Mutating an antibody Fv against a Bola-like protein

The target is a Bola-like protein from saccharomyceta: MLKYNSVVKQLSKRLYSMSSQEQYIYDKITKQLNPKSLQVADISGGCGSMFSIQVSSEKFKGLSIVKQHKLVNEILKDDIGKWHGLQLKTSSKV

The starting Fv, numbered sequentially along each chain: VH: EVQLVESGAEVKKPGSSVKVSCKASGDNFLFLTFSWVRQAPGQGLEWMGGILPLFDLANYAQKFQGRVTITADESTSTAYMELSSLRSEDTAVYYCARTKQSEEFIYLSYYIMDVWGQGTTVTVSS VL: QSALTQPASVSGSLGQSVTISCTGSSSIIGGLKFFSWYQQHPGKAPNLMIYDTNRASGVSNRFSGSKSGNTASLTISGLQAEDEADYYCSSLDDNKENVFGGGTKLTVL

Predicted starting complex, target first:
Amino acid sequence: MLKYNSVVKQLSKRLYSMSSQEQYIYDKITKQLNPKSLQVADISGGCGSMFSIQVSSEKFKGLSIVKQHKLVNEILKDDIGKWHGLQLKTSSKV
Amino acid sequence: EVQLVESGAEVKKPGSSVKVSCKASGDNFLFLTFSWVRQAPGQGLEWMGGILPLFDLANYAQKFQGRVTITADESTSTAYMELSSLRSEDTAVYYCARTKQSEEFIYLSYYIMDVWGQGTTVTVSS
Amino acid sequence: QSALTQPASVSGSLGQSVTISCTGSSSIIGGLKFFSWYQQHPGKAPNLMIYDTNRASGVSNRFSGSKSGNTASLTISGLQAEDEADYYCSSLDDNKENVFGGGTKLTVL
Repeated sequence: MLKYNSVVKQLSKRLYSMSSQEQYIYDKITKQLNPKSLQVADISGGCGSMFSIQVSSEKFKGLSIVKQHKLVNEILKDDIGKWHGLQLKTSSKV
Repeated sequence: EVQLVESGAEVKKPGSSVKVSCKASGDNFLFLTFSWVRQAPGQGLEWMGGILPLFDLANYAQKFQGRVTITADESTSTAYMELSSLRSEDTAVYYCARTKQSEEFIYLSYYIMDVWGQGTTVTVSS
Repeated sequence: QSALTQPASVSGSLGQSVTISCTGSSSIIGGLKFFSWYQQHPGKAPNLMIYDTNRASGVSNRFSGSKSGNTASLTISGLQAEDEADYYCSSLDDNKENVFGGGTKLTVL
């Protein structure tokens, strides 16, 4: 049985392009947090105004959930203010 | 118990400013999003703006942009709304309201105002 | 309010049902995907009744919300005298503003 994660990810890139905004956000978070897992999705129907972000990183270890969210805000401080909404889930579990 | 308690009624002259406070209790202040909504006598509800204290990120209705400032003080669990250059048309009851967030927060979405303050009457007259 | 349109008034008899409509303009994000309903008695702060498809905590199951196309509906069954109030719908427009409808006065006959 094929591993869905690797095959689906490769096919997803071929079948529909990731939004440039989604990729931009993904890259900013990856650079700063080196996450174990990261999901970024435009939840405004492609309008680029609402995003869902789920991120797991060792850099969150020892931080309260408030501090974890503040760290994401610092990374995206020039972006969040332009959005209509943000759904954010953070975890220190690897 | 979850409560929002607003500051007392104010009588102001045209051209002055008013600052209304909204003290929250019962929940973690940083997990709340606050709105300010006003209601002129005999009129409907009008959203003025809101703030997410966690990010210190305020949004304002276009009608009030430039006259309203919304702030939050985590140390006192208090949100503030200041309206400047007051006119007689600003006579209204000013409500604060909040949206409680879960771990999967939906920030900057103010449409679910689940707890309201008692309202602050602001009268602007000469 | 141009973005959300409600009737100015609705009436119903004790024990009956009444429906209050709220129609969104094209500026409402997601065609009323995000909406809420508030009840306000004279001299009191508004109370949240419905958000999206859910009743707020403590709200009677006599209150229900629904949506069809760009029109949200608040239905109140088994009308009681205390249901006489003003009712407001609320949603988000495409300018990051929370908007209210103009309000509907419910009279219980």

Every structure and every effect on binding described here comes from computation, and none has been measured.

1. The first variant combines heavy-chain Phe105→Val and Tyr107→Pro with light-chain Asp93→Gly and Asn98→Ser, and is far inferior by the score. In the starting design, heavy-chain Phe105 rests on target His69, while heavy-chain Tyr107 hydrogen-bonds to that histidine, packs against target Leu88 and pairs backbone to backbone with target Leu86. Proline has no amide hydrogen and restricts the backbone, so it could disrupt such pairing. However, the variant cannot be placed reliably and no mutation is tested alone. The starting design remains the incumbent.

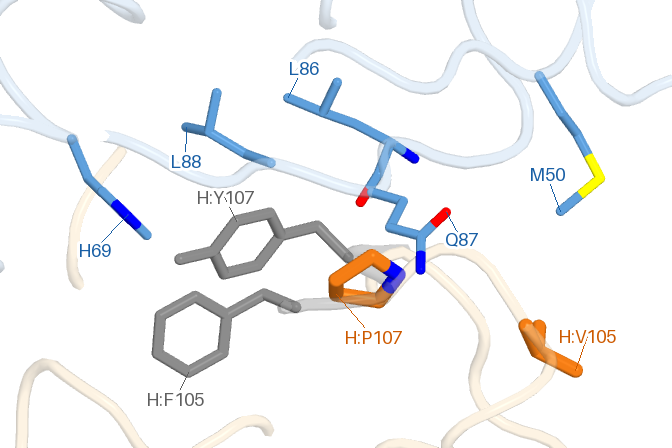
Heavy-chain Tyr107→Pro and Phe105→Val are overlaid on the earlier pose, with old side chains gray, new ones orange, and target Met50, His69, Leu86, Gln87 and Leu88 blue. These views use one predicted model apiece and draw its polar contacts as dashes; the text follows the consensus of the predictions, so the two can differ.

2. With heavy-chain Ser109→Asp, predicted affinity increases. The serine, in CDR-H3, only grazes target Met50 and His84, whereas the aspartate packs against His84 and hydrogen-bonds to it. A carboxylate is a good partner for an imidazole NH, which probably explains the gain. Elsewhere, heavy-chain Phe105 gains packing with target Met50, while packing is lost between heavy-chain Glu104 and target Lys89 and between light-chain Leu92 and target His84. This variant becomes the incumbent.

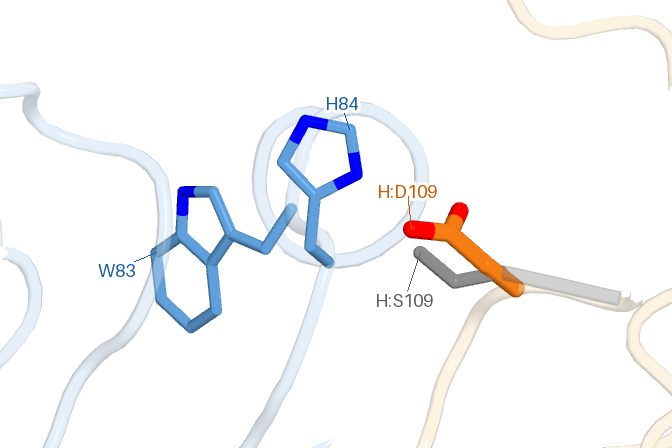
Heavy-chain Ser109→Asp is shown beside target Trp83 and His84, with the old binder overlaid on the new pose.

3. Light-chain Lys96→Gln is predicted to be deleterious. This CDR-L3 lysine hydrogen-bonds to the backbone of target Gly81 and Trp83. Glutamine keeps the Trp83 bond and adds packing and a hydrogen bond with target His84, but lets go of Gly81, and heavy-chain Phe105 comes off target Met50. A long side chain with a charged tip may suit these backbone carbonyls better than a neutral amide does. The lysine stays.

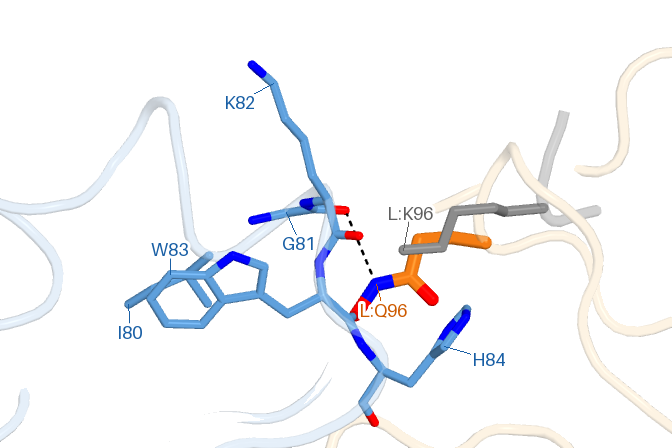
Light-chain Lys96→Gln is shown with target Ile80, Gly81, Lys82, Trp83 and His84.

4. Heavy-chain Glu104→Asp and Ile106→Leu come with light-chain Phe35→Val and Asp94→Asn, and predicted affinity decreases. Heavy-chain Asp104 gains a salt bridge to target Lys89, but the backbone hydrogen bond from heavy-chain Ile106 to target Leu86 gives way to a glancing contact. Neither light-chain position engages the target before or after. The lost backbone pairing is a plausible cause, although indirect effects of the other mutations cannot be excluded. None is kept.

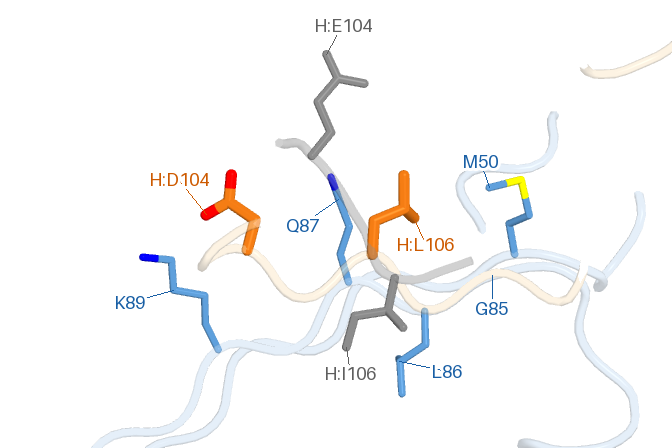
Heavy-chain Ile106→Leu and Glu104→Asp appear with target Met50, Gly85, Leu86, Gln87 and Lys89.

5. The heavy-chain set Leu54→Asn, Glu104→Arg, Leu108→Val and Asp109→Gly is predicted to be strongly deleterious, and is discarded. In the incumbent, heavy-chain Leu54 and Glu104 make only marginal contact. Heavy-chain Leu108, however, lies against target Ile80, Trp83, His84 and Gly85 and bonds to the His84 backbone, while heavy-chain Asp109 holds the same histidine. Shortening these neighbours could undo that grip, but the variant has no dependable pose in which to check.

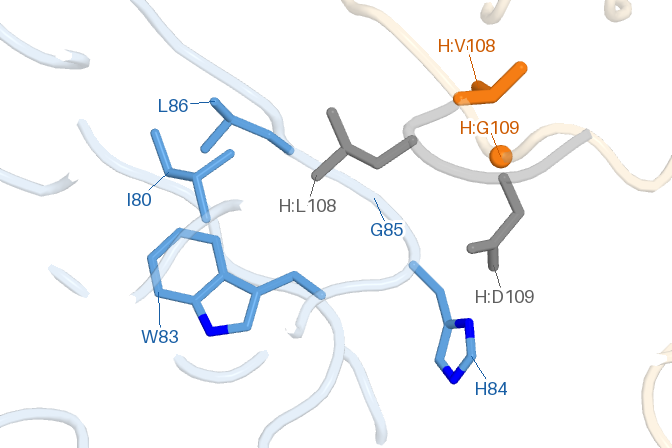
Heavy-chain Leu108→Val and Asp109→Gly are overlaid on the earlier pose, near target Ile80, Trp83, His84, Gly85 and Leu86.

6. A variant carrying heavy-chain Phe31→Ser, Ile106→Phe, Leu108→Tyr and Asp109→Gly is far inferior by the score. It does add contacts: heavy-chain Phe106 packs against target His69 and Leu88, and heavy-chain Tyr108 hydrogen-bonds to target Asn73. Meanwhile, heavy-chain Ser31 is out of contact, heavy-chain Gly109 holds target His84 by backbone alone, and heavy-chain Phe55 loses target His69 and Leu86. The larger rings may make their contacts at the expense of more useful ones, though the blame cannot be apportioned. The incumbent stands.

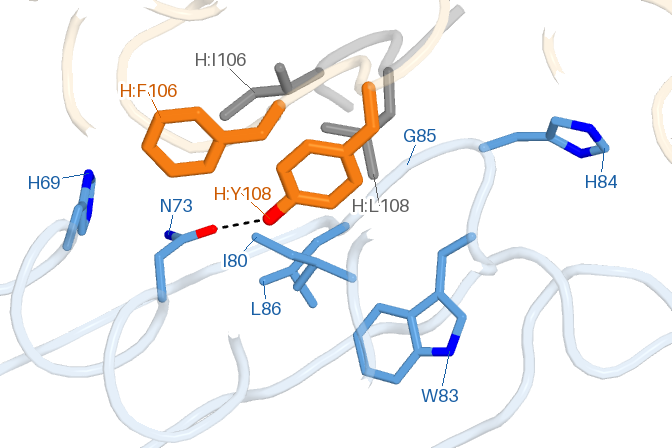
Heavy-chain Leu108→Tyr and Ile106→Phe are drawn among target His69, Asn73, Ile80, Trp83, His84, Gly85 and Leu86.

7. Heavy-chain Tyr107→Ile is predicted to be beneficial and is carried forward. Although this tyrosine is well engaged in the starting design, in the incumbent it merely brushes target His84, and isoleucine does the same. The contacts therefore do not explain the improvement.

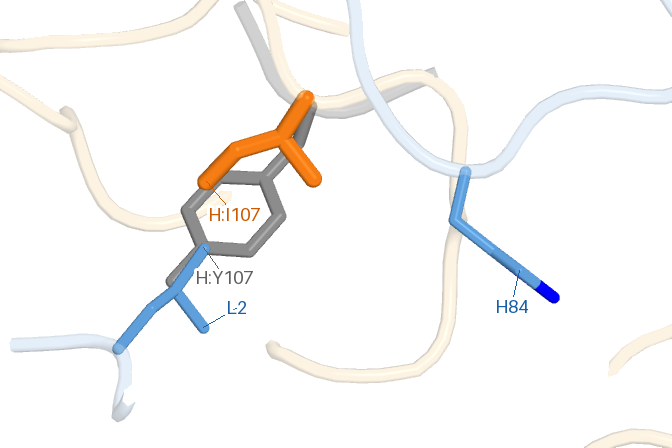
Heavy-chain Tyr107→Ile is shown with target Leu2 and His84, with the old binder overlaid on the new pose.

8. When heavy-chain Phe55→Leu joins light-chain Phe34→Ser, Tyr51→Val and Leu92→Gln, predicted affinity decreases. Heavy-chain Phe55, in CDR-H2, spans target His69, Asn73, Ile80 and Leu86. Leucine packs only against His69 and Leu86, though its backbone bonds to Asn73. Light-chain positions 34 and 92 lose touch with target His84, and light-chain position 51 stays off the interface. The pose also shifts, creating a salt bridge from heavy-chain Asp56 to target Lys70 but breaking the bond from light-chain Lys96 to target Trp83. Reduced aromatic packing is one of several possible causes, and the incumbent is retained.

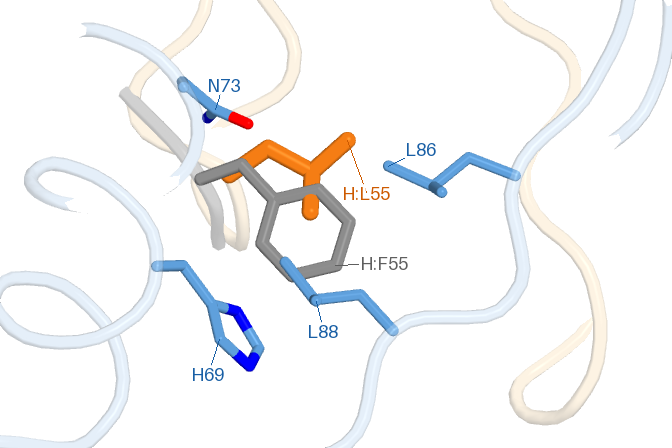
Heavy-chain Phe55→Leu appears with target His69, Asn73, Leu86 and Leu88, with the old binder overlaid on the new pose.

9. The heavy-chain set Phe31→Tyr, Leu32→Tyr, Phe105→Glu and Ile112→Ala is superior by the score and gives a new incumbent. In CDR-H1, Phe31 only skims target His69, whereas Tyr31 packs against target Val66 and His69 and hydrogen-bonds to the latter. Heavy-chain Glu105 keeps contact with target Gln87 but gives up the phenylalanine's packing with target Tyr4, Ile43, Met50 and Leu86. Heavy-chain Phe55 also loses target His69, and heavy-chain positions 32 and 112 have no lasting contact either way. The new hydrogen bond may help offset the lost packing, but the gain belongs to the whole set.

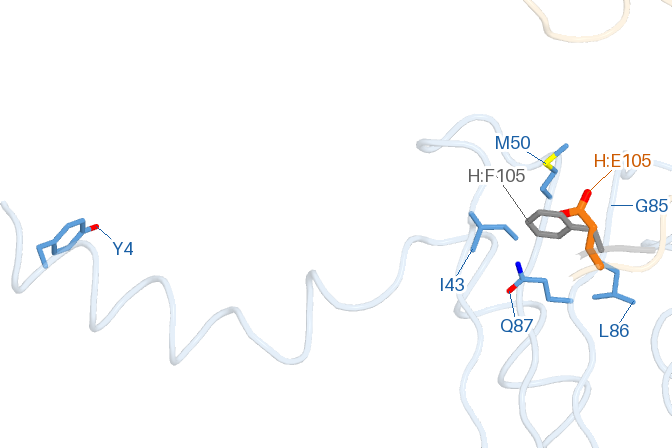
Heavy-chain Phe105→Glu is shown with target Tyr4, Ile43, Met50, Gly85, Leu86 and Gln87.

10. With heavy-chain Tyr31→Asn, predicted affinity decreases sharply. The packing against target Val66 and His69 disappears, along with the hydrogen bond to His69. Asparagine can form hydrogen bonds too, but it is presumably too short to reach this helix and has no ring to lay against it. Tyrosine stays.

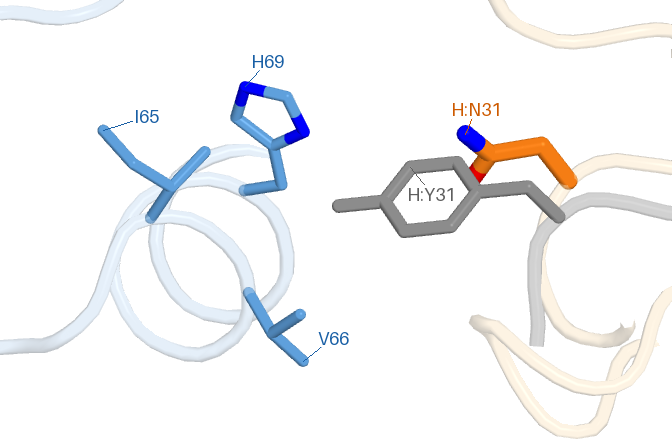
Heavy-chain Tyr31→Asn is drawn beside target Ile65, Val66 and His69.

11. Heavy-chain Glu104→Thr is predicted to be neutral, and the incumbent is unchanged. Either residue makes only slight contact with target Gln87, which suggests that the negative charge here contributes little in this pose.

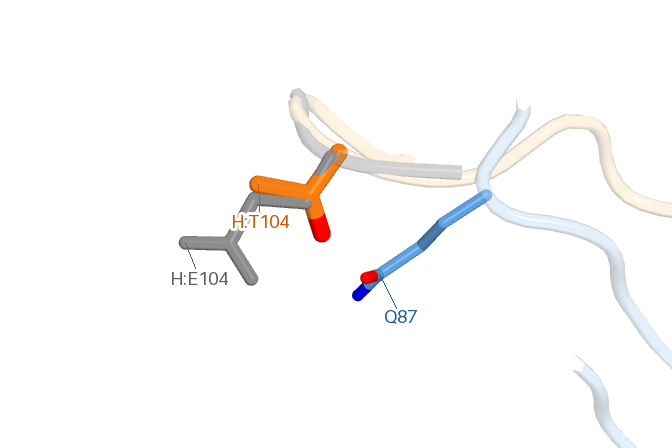
Heavy-chain Glu104→Thr is shown next to target Gln87.

12. Heavy-chain Glu104→Asp leaves predicted affinity about the same and is not adopted. Aspartate grazes target Gln87 just as glutamate does, and the salt bridge to target Lys89 seen in variant 4 does not recur. This hints that the earlier decrease comes from the accompanying mutations, although the background has since changed.

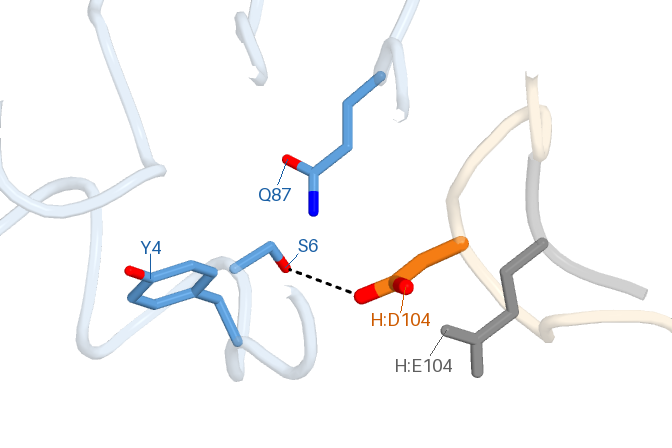
Heavy-chain Glu104→Asp appears with target Tyr4, Ser6 and Gln87.

13. The heavy-chain Tyr31→Trp variant is inferior by the score. Tryptophan only brushes target Val66 and His69 and lacks the tyrosine's hydrogen bond. Heavy-chain Phe55 regains target His69, but heavy-chain Leu54 comes off target Lys70. The penalty is smaller than with asparagine, so an aromatic ring seems to help, while tyrosine's shape and hydroxyl probably fit best. The incumbent keeps it.

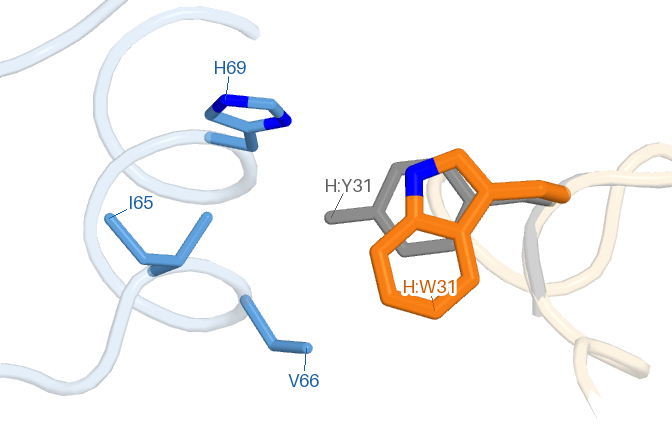
Heavy-chain Tyr31→Trp is drawn beside target Ile65, Val66 and His69.

14. Light-chain Phe34→Ser is about level with the incumbent by the score. The CDR-L1 phenylalanine leans on target His84, and serine makes no persistent contact. That packing appears dispensable, perhaps because heavy-chain Leu108 and Asp109 already hold the histidine. The mutation is not carried forward.

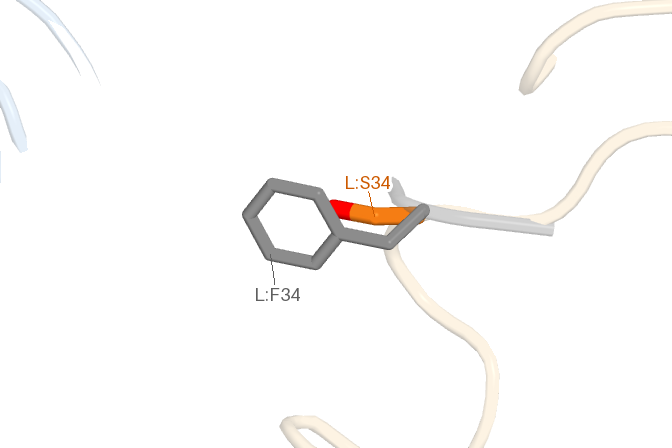
Light-chain Phe34→Ser is shown with the old binder overlaid on the new pose and no target residue close enough to draw.

15. For light-chain Asp94→Ser, the predicted effect is neutral. Neither residue at this CDR-L3 position engages the target, which is consistent with the charge making little difference. The aspartate remains.

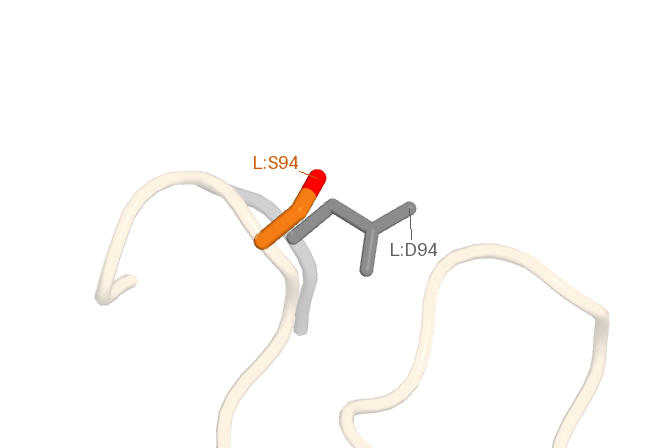
Light-chain Asp94→Ser is shown with no target residue near enough to include.

16. Heavy-chain Leu54→Ile and Phe55→Ile, together with light-chain Lys33→Pro and Lys96→Asn, are predicted to be strongly deleterious. In the incumbent, heavy-chain Leu54 rests on target Lys70, heavy-chain Phe55 covers target Asn73, Ile80 and Leu86, and light-chain Lys96 bonds to the backbone of target Gly81 and Trp83. Light-chain Lys33 has no stable contact. The variant yields no trustworthy pose, so the cause is uncertain, but losing the ring and shortening light-chain Lys96 would fit variants 8 and 3. The incumbent stands.

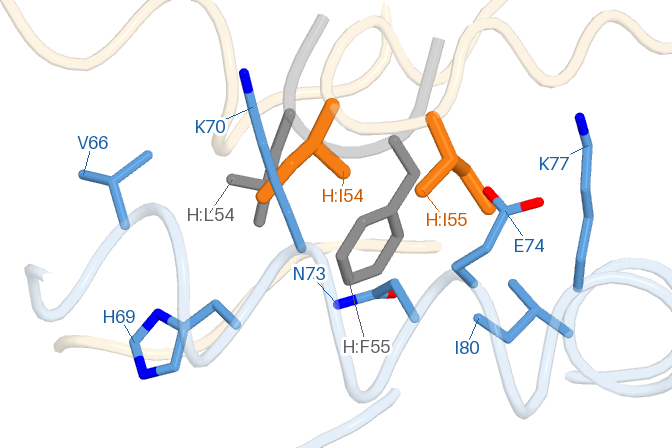
Heavy-chain Phe55→Ile and Leu54→Ile appear with target Val66, His69, Lys70, Asn73, Glu74, Lys77 and Ile80.

The best design overall is variant 9, which is far superior to the start by the score and has a confidently predicted interface. It carries heavy-chain Phe31→Tyr, Leu32→Tyr, Phe105→Glu, Tyr107→Ile, Ser109→Asp and Ile112→Ala, with the light chain unchanged.

Its sequence is: VH: EVQLVESGAEVKKPGSSVKVSCKASGDNFLYYTFSWVRQAPGQGLEWMGGILPLFDLANYAQKFQGRVTITADESTSTAYMELSSLRSEDTAVYYCARTKQSEEEIILDYYAMDVWGQGTTVTVSS VL: QSALTQPASVSGSLGQSVTISCTGSSSIIGGLKFFSWYQQHPGKAPNLMIYDTNRASGVSNRFSGSKSGNTASLTISGLQAEDEADYYCSSLDDNKENVFGGGTKLTVL

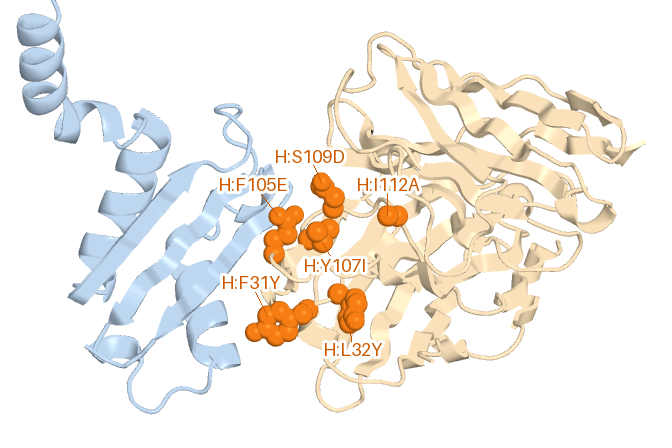
The whole final complex is shown with the target pale blue, the binder pale orange and the side chains that differ from the start as orange spheres.

Against this target, the predictions favor a binder that grips both the helix bearing Val66, His69 and Lys70 and the stretch from Ile80 to Gln87. Single mutations support tyrosine at heavy-chain 31 for packing and hydrogen bonding with target His69, aspartate at heavy-chain 109 for target His84, and lysine at light-chain 96 for the backbone of target Gly81 and Trp83. They also favor isoleucine over tyrosine at heavy-chain 107, for no evident reason.

With less certainty, since the evidence comes from combined mutations, the predictions favor keeping hydrophobic heavy-chain Leu54, Phe55 and Leu108, and a CDR-H3 backbone that pairs with target His84 and Leu86 through heavy-chain Leu108 and Ile106. Heavy-chain 104 and light-chain 34 and 94 tolerate the replacements tried singly. The predictions argue against a short amide or an oversized ring at heavy-chain 31, an amide at light-chain 96, and combinations that put proline or glycine into the contacting stretch of CDR-H3.